Side-chain recognition between a nanobody and a DUF2218 protein

The target is a DUF2218 domain-containing protein from Alphaproteobacteria.

Target sequence: MPACHVTISTDHASKYLQQLCKHFAHKVDVNYDKEAGFAALPPGPCTLKASATELYIYCQSDKTNALPISRSIVETHLVKFAWRENLTIIWQDCPDLEEQKKEAQHG

Starting nanobody, numbered sequentially along the chain rather than by an antibody scheme: QVQLVESGGGLVQAEGSLRLSCLVSGDDFRFYIKGWYRQAPGKQREFVARIDPVDGTKYADSVRGRFTISKDNSKKTLYLQMGSLQPEDTAVYYCRLDSFRSYWGQGTQVTVSS

Co-folded model of the target and the binder:
Amino acid sequence: MPACHVTISTDHASKYLQQLCKHFAHKVDVNYDKEAGFAALPPGPCTLKASATELYIYCQSDKTNALPISRSIVETHLVKFAWRENLTIIWQDCPDLEEQKKEAQHG
Amino acid sequence: QVQLVESGGGLVQAEGSLRLSCLVSGDDFRFYIKGWYRQAPGKQREFVARIDPVDGTKYADSVRGRFTISKDNSKKTLYLQMGSLQPEDTAVYYCRLDSFRSYWGQGTQVTVSS
């Protein structure tokens, strides 16, 4: 399943994780505590983990072109919660090579 | 370190039932996407079923209606209840945890005789 992830350096990782999960729980199924969480976002599942210094976010999807939507949902809300910081958010994508092969075979 | 141990495999007659278990050691069982995969001789490993931390489930079409995935967070155990077993279900069954990392068990053999 295609995925993207980001590791964000911050001393407030648990706070942001809980704010994100609490916000998402208004719209989707979520399970979380102070150190880890899961949200069933519409584009696909999103898993979060917080340490003292890092927020790690891992989004997956089997839907075409869904990962950019997942990134936008996460970034839009995280930037609002982290208004006192200038977070560096650089996603790393894991493209699905099997989907690329199928598209080349048909295209 | 996360470790997965499958059990409950064996030999069963067609139309029979088995329940597979996967005991997980480690801390983060709750927040993994948990699944079962299988591999028949000479074939690629294939998806069977998964359950996520909010109890969302998905099944391969070939097992839908016959197999049920479930979990017990307090026992850190993943289950697969297999009913109406057919010879085509013969395979090594693997449990998997997926999230930031993927962990696999060593597998348990299920053999369905006709």

All structures and binding outcomes described here come from computation, and none is an experimental measurement.

Once Asp98→Pro is introduced into CDR3 in the first trial, the nanobody is predicted to become a much weaker binder. Asp98 forms a hydrogen bond with Gln60 on a strand of the target, whereas proline has no polar side chain and only grazes target Tyr58 and Gln60. The binder shifts, gaining a contact with target Leu97 but losing the backbone hydrogen bond from its Pro53 to target Asn31. The missing polar group and a constrained backbone may both contribute. The starting design remains the parent sequence, the best so far and the basis for the next mutation.

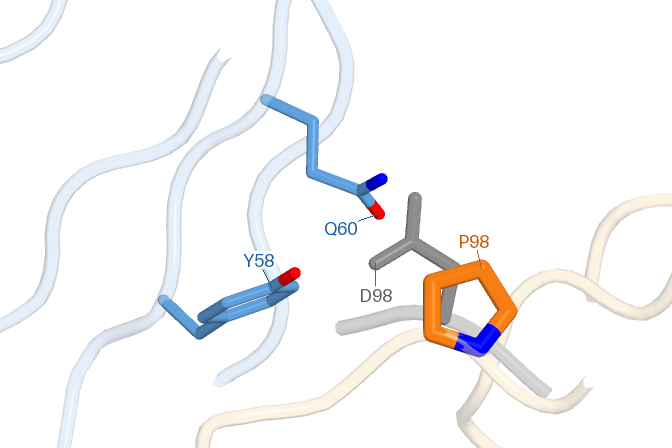
Asp98→Pro beside target Tyr58 and Gln60, with the old binder laid onto the new pose; in the close-ups the old side chain is gray, the new one orange and target residues blue. Here and below, any dashes link polar atoms that lie close in one sampled model; the description keeps to bonds found in a majority of the models.

When Asp52→Leu is modeled in CDR2, the complex is strongly destabilized. Asp52 rests against target Phe38, an aromatic neighbor that might seem to suit leucine. The variant, however, has no reliably predicted binding mode, so its contacts cannot explain the result. The mutation is discarded.

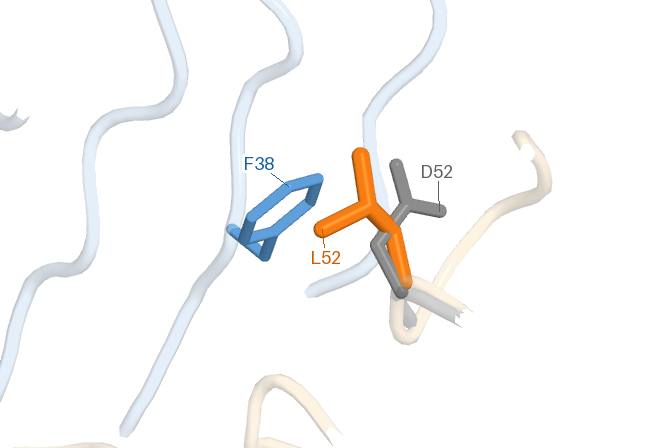
Asp52→Leu near target Phe38, with the variant laid onto the earlier design's pose.

For predicted binding to the target, Phe100→Leu in CDR3 is detrimental. The phenylalanine ring lies across target Thr47, Leu48, Lys49, Tyr56 and Tyr58. With leucine the binder repositions, and the side chain meets only target His5 and Tyr56. A broad, flat ring probably covers this surface better than a branched aliphatic group, and Phe100 stays.

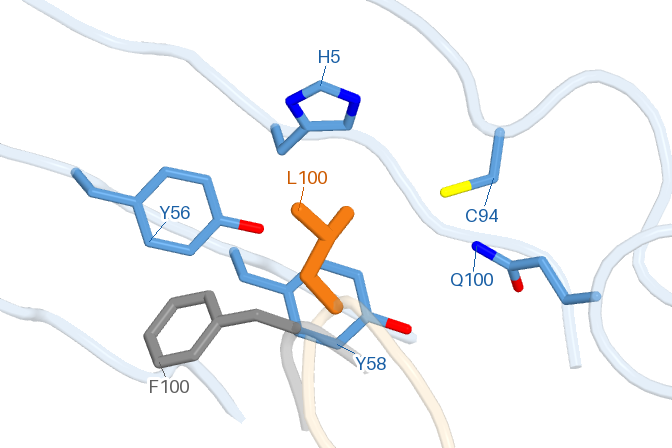
Phe100→Leu with target His5, Tyr56 and Tyr58, the old binder laid onto the new pose.

The next trial pairs Asp28→Glu in CDR1 with Phe100→Ile, and predicted binding is weakened relative to the parent sequence. Asp28 has no persistent partner, and the longer glutamate merely brushes target Lys49. Ile100, in a shifted complex, retains only target Tyr56 from the patch that phenylalanine covers. This resembles the leucine result, although the two mutations cannot be judged separately. Neither is kept.

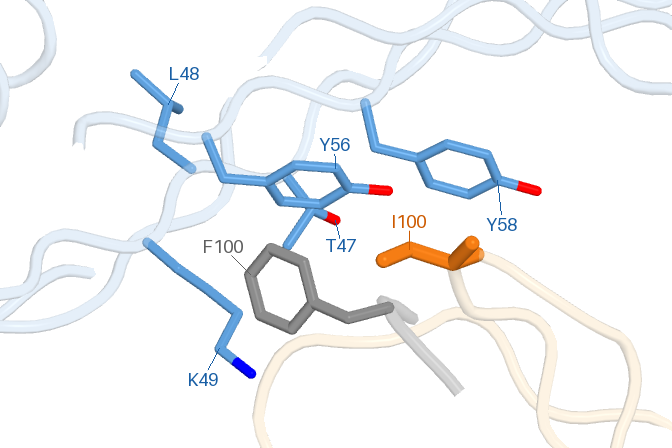
Phe100→Ile with target Thr47, Leu48, Lys49, Tyr56 and Tyr58.

With Asp52→Thr and Asp98→Glu together, the computed affinity is higher than that of the parent sequence. Thr52 lies against target Phe38 as aspartate does, but without a charge. Glu98, longer by a methylene group, keeps the hydrogen bond to target Gln60 and also reaches Tyr58, both bonding to it and packing against it. As the binder resettles, its Ile33 picks up target Thr47 and Gln60 and its Phe47 meets target Met1, while the Pro53 backbone bond to target Asn31 is lost. This trial alone cannot divide the credit, and both mutations enter the parent sequence.

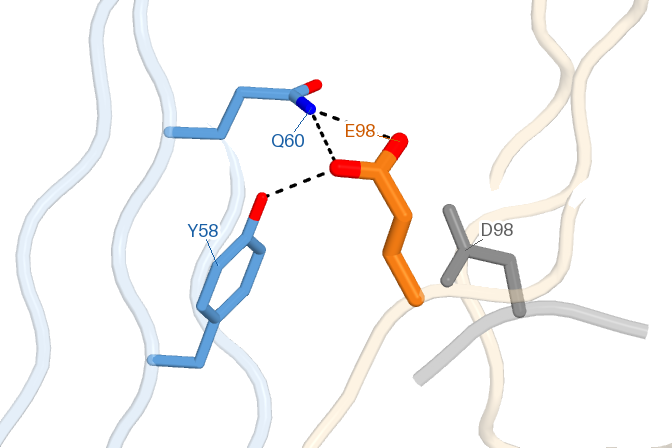
Asp98→Glu with target Tyr58 and Gln60.

Once Phe31→Leu in CDR1 and Arg50→Pro in CDR2 are introduced, the design becomes a far weaker binder in the prediction. Binder Phe31 spreads over target Asn31, Tyr32, Asp33, Ala36 and Gly37, and leucine gives up Asp33 and Gly37. Arg50 only skims target Pro45 and Gln60, and proline makes no lasting contact. Hydrogen bonds to target Asn31 appear, but binder Phe47 and Lys58 both leave target Met1. Either the lost ring or a proline that distorts the binder's strand could be responsible, and the pair is dropped.

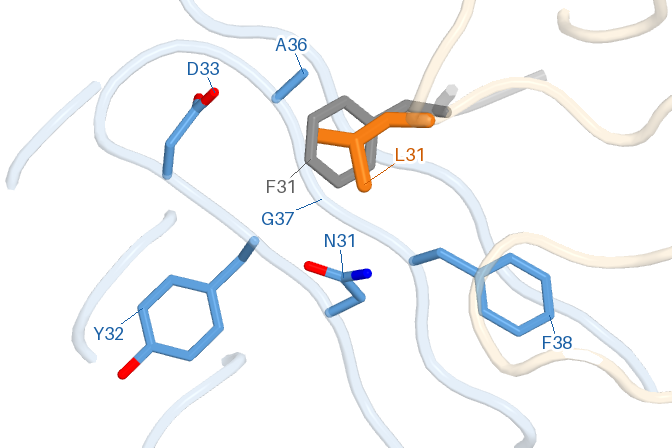
Phe31→Leu with target Asn31, Tyr32, Asp33, Ala36, Gly37 and Phe38.

When Ser99→Leu is modeled in CDR3, the complex loses a great deal of stability. The serine hydroxyl forms a hydrogen bond with target Thr47. Leucine still touches that threonine but cannot replace the bond, and the binder moves. It gains hydrogen bonds to target Asn31, while its Ile33 loses target Thr47 and Gln60 and its Phe47 loses Met1. The site appears to suit a small hydroxyl-bearing side chain, and Ser99 is retained.

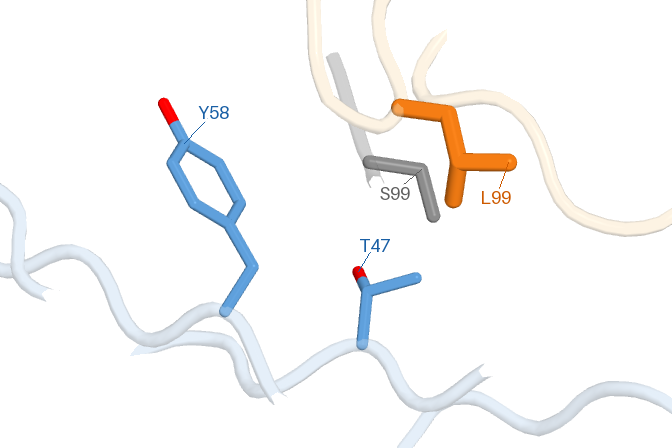
Ser99→Leu with target Thr47 and Tyr58.

For binding to the target, Arg50→Trp is predicted to be beneficial. In place of an arginine that hardly reaches target Pro45 and Gln60, the indole ring packs against Met1, at the target's amino terminus. Methionine's flexible, sulfur-containing side chain associates well with aromatic rings, so the gain plausibly comes from turning a little-used position into a nonpolar contact. Trp50 joins the parent sequence.

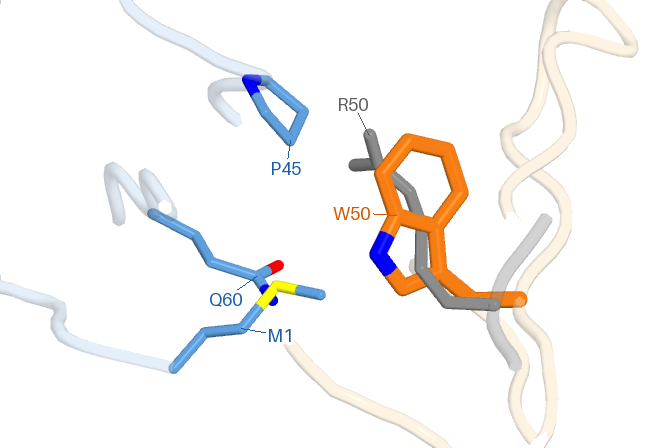
Arg50→Trp with target Met1, Pro45 and Gln60.

The mutation Val54→Thr in CDR2 improves predicted binding relative to the parent sequence. The two side chains have nearly the same shape, and both lie against target Asp29, Val30 and Phe38, so the contacts do not account for the gain. A hydroxyl may be more comfortable than a methyl group beside the charged Asp29, although no new hydrogen bond is seen. Thr54 is carried forward.

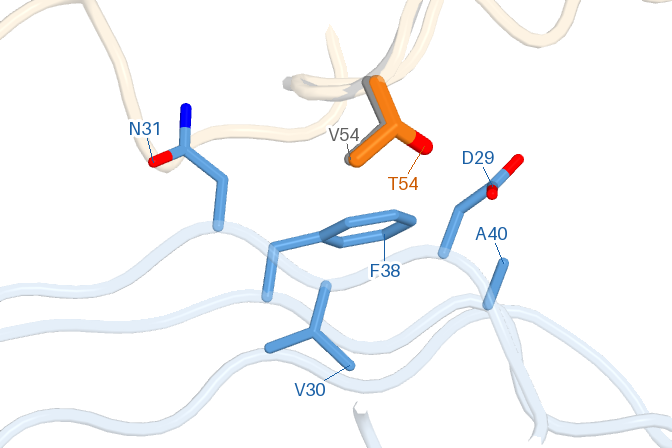
Val54→Thr with target Asp29, Val30 and Phe38.

The expected affinity of the Arg30→Phe variant, altered in CDR1, is much lower than that of the parent sequence. Arg30 forms a salt bridge with target Asp33 in the starting design, but by now only just reaches it. Phenylalanine packs on target Asn31 instead, binder Ile33 gains target Tyr58, and binder Asp28 no longer lies near the like charge of target Asp33. These changes do not explain so large a loss, though even a loosely held positive charge may be useful near that aspartate. Arg30 stays.

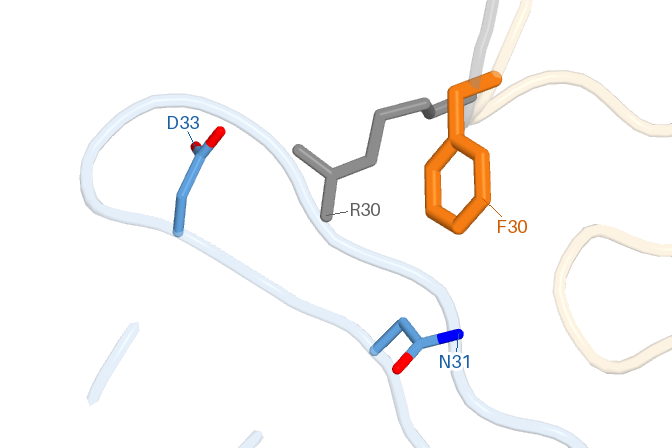
Arg30→Phe with target Asn31 and Asp33.

Once Trp50→Arg and Glu98→Asp restore two starting residues, the nanobody is predicted to bind far more weakly. Arg50 finds no stable partner, so the packing of tryptophan on target Met1 disappears. Asp98 still lies against target Tyr58 but makes neither of glutamate's hydrogen bonds, to Tyr58 or Gln60. The result agrees with the earlier gain from tryptophan, without showing how much each reversal costs. The parent sequence is unchanged.

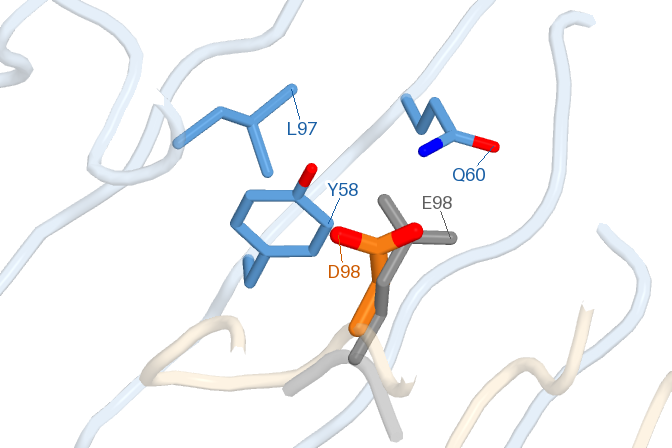
Glu98→Asp with target Tyr58, Gln60 and Leu97.

When Ile33→Leu is modeled in CDR1, the complex is destabilized. In the parent sequence, isoleucine sits on target Pro45 and Thr47. Leucine keeps Pro45 but exchanges Thr47 for Phe38 and Gln60. Since the two residues are isomers, the difference presumably lies in shape, with branching next to the backbone giving the better fit. Ile33 is retained.

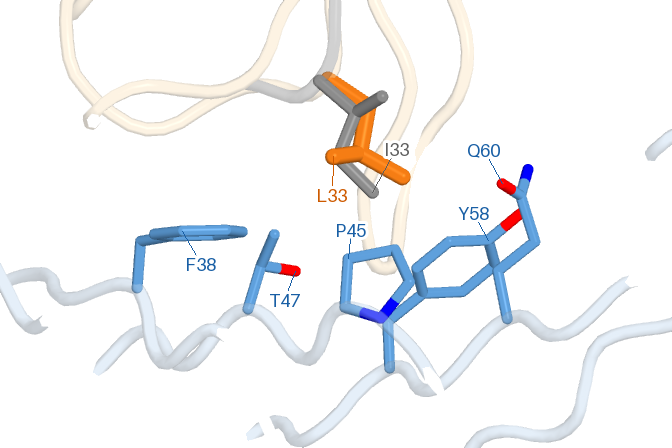
Ile33→Leu with target Phe38, Pro45, Thr47, Tyr58 and Gln60.

On its own, Glu98→Asp is detrimental to predicted binding. Aspartate keeps the packing and the hydrogen bond with target Tyr58 but loses the bond to Gln60, and new contacts from binder Ile33 to those same residues do not compensate. Because charge is conserved, this trial points to length: glutamate can bond to both partners at once, which aspartate does in none of these models. The loss is smaller than when Trp50 is also reversed, supporting a contribution from each position. Glu98 stays.

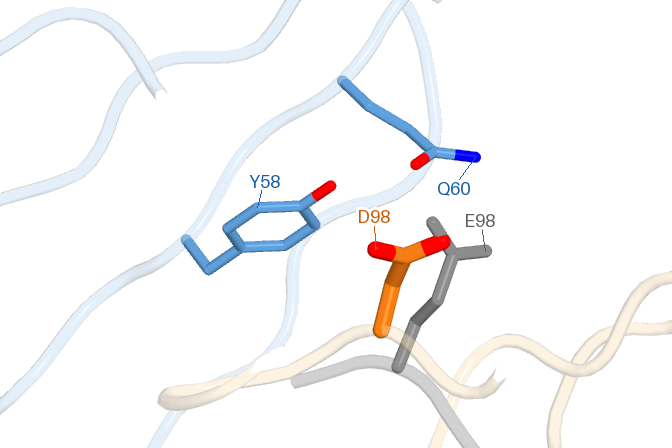
Glu98→Asp with target Tyr58 and Gln60.

Combining Arg30→Ser with Pro53→Arg greatly weakens predicted binding relative to the parent sequence. The first removes the positive charge near target Asp33, and the second puts a long, charged side chain where a compact CDR2 proline meets target Phe38. No dependable structure emerges for this complex, so the loss cannot be traced to a particular contact or to either mutation. Both are set aside.

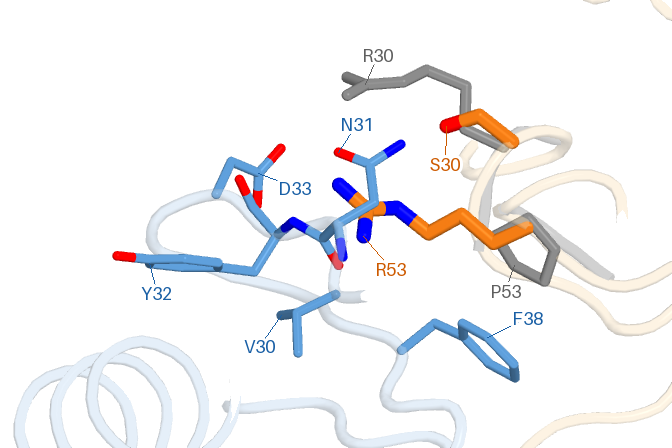
Pro53→Arg and Arg30→Ser near target Asn31, Asp33 and Phe38, with the variant laid onto the earlier design's pose.

The modeled affinity of the Pro53→Leu variant is far below that of the parent sequence. Leucine packs against target Asn31 in place of Phe38. Binder Ile33 gains target Tyr58 and Gln60, but Trp50 loses its contact with target Met1. An effect at that distance suggests that proline helps set the shape of CDR2 as well as touching the target. Pro53 is kept.

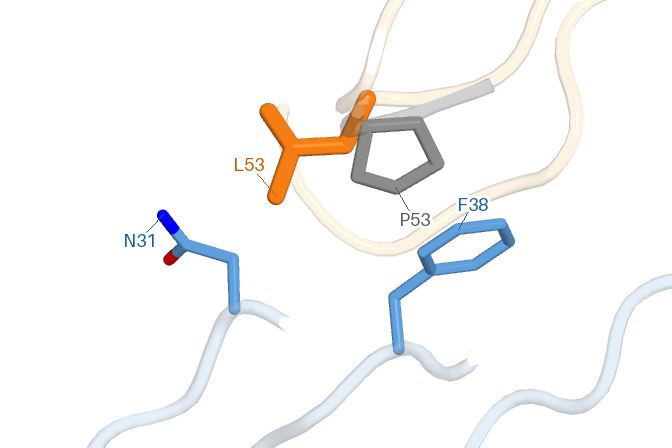
Pro53→Leu with target Asn31 and Phe38.

Once Phe31→Val and Thr52→Ile are introduced, the design is expected to be a much weaker binder. Valine removes the ring that covers target Asn31, Tyr32, Asp33, Ala36 and Gly37, while isoleucine replaces the threonine hydroxyl beside target Phe38 with a larger nonpolar group. The variant cannot be placed on the target with confidence. Both mutations echo earlier unfavorable substitutions at these positions, but their effects are not separable here, and neither is adopted.

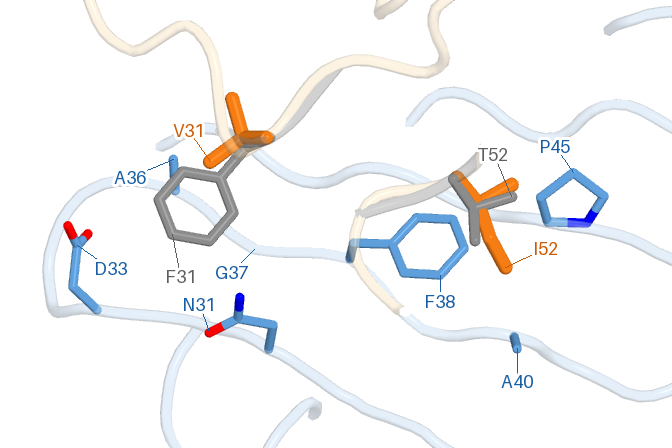
Phe31→Val and Thr52→Ile near target Asn31, Asp33, Ala36, Gly37 and Phe38, with the variant laid onto the earlier design's pose.

When Ser99→Asp is modeled, the complex is greatly destabilized. Aspartate loses the hydrogen bond to target Thr47 and has only glancing contact with Thr47, Lys49 and Tyr58, forming no salt bridge with the lysine. A new hydrogen bond from binder Tyr32 to target Lys49 and a contact from binder Ile33 to target Phe38 do not offset this. Together with the leucine result, this suggests that the site needs serine's small size and hydroxyl, and that polarity alone is insufficient. Ser99 remains.

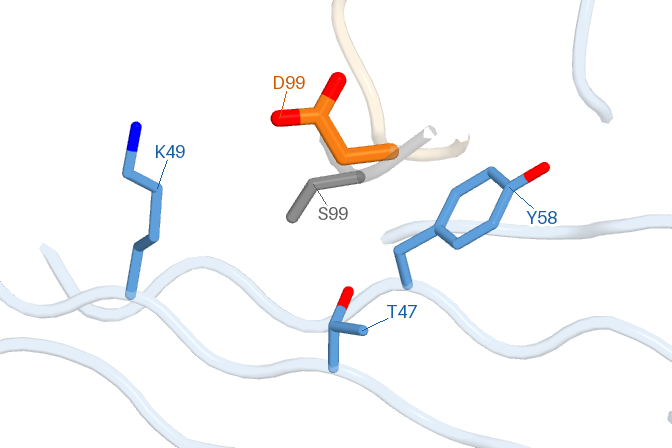
Ser99→Asp with target Thr47, Lys49 and Tyr58.

For predicted binding, Pro53→Val is strongly detrimental. Valine preserves the contact with target Phe38 and adds Asn31, and binder Ile33 gains target Tyr58 and Gln60. However, binder Phe31 loses target Asp33 and binder Thr54 loses target Val30. Touching Phe38 is apparently not enough, and proline's restraint on the backbone is a plausible explanation for all the replacements tried here. The mutation is discarded.

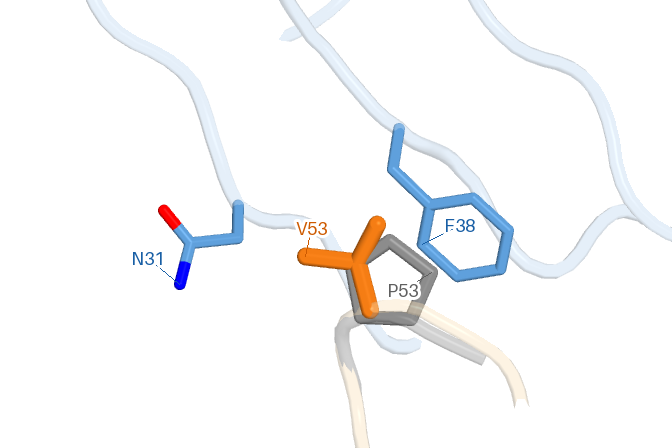
Pro53→Val with target Asn31 and Phe38.

The best design overall carries Arg50→Trp, Asp52→Thr, Val54→Thr and Asp98→Glu. It is predicted to bind far better than the starting nanobody, and its interface is modeled with confidence.

Final sequence: QVQLVESGGGLVQAEGSLRLSCLVSGDDFRFYIKGWYRQAPGKQREFVAWITPTDGTKYADSVRGRFTISKDNSKKTLYLQMGSLQPEDTAVYYCRLESFRSYWGQGTQVTVSS

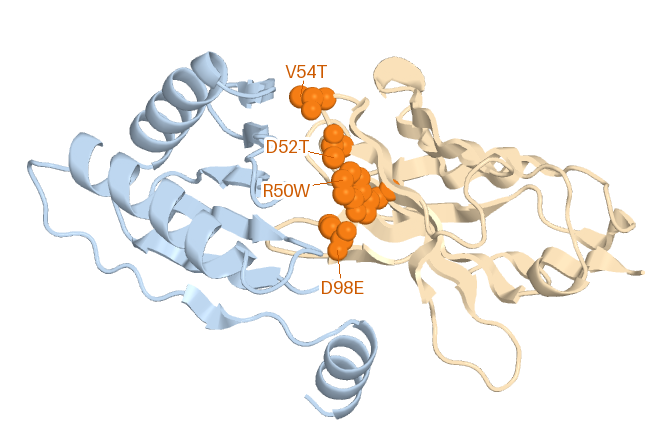
The whole final complex, with the target pale blue, the binder pale orange and the side chains that differ from the start as orange spheres.

The predictions favor a binder that covers the target's strands with aromatic rings and places polar groups precisely between them. Binder Phe31 covers the patch around target Asn31 and Gly37, although its replacements are tested only alongside other mutations. Phe100 lies on target His5 and Tyr56, and Trp50 on Met1. Position 98 favors a glutamate long enough to bond with target Tyr58 and Gln60, and position 99 a serine for target Thr47. Around target Phe38, the preference is for compact residues, Pro53 and Thr54, with Thr52 accepted but never tested alone. Binder Ile33 suits target Pro45 and Thr47, and arginine is preferred at position 30.

Further contacts in the final model are untested by mutation. Binder Lys58 forms a salt bridge with target Asp62, Arg96 bonds to target Gln100, Phe47 meets target Met1, and Tyr37 and Trp104 meet target Leu97. Like charges remain close between binder Asp28 and target Asp33, and between binder Arg45 and target Lys101.

The predictions argue against trading the contact rings for aliphatic side chains, replacing Pro53, enlarging or charging Ser99, placing bulky nonpolar residues at position 52, and using aspartate or proline at position 98. Added hydrophobicity is favored only where it fits, as with tryptophan against the target's Met1.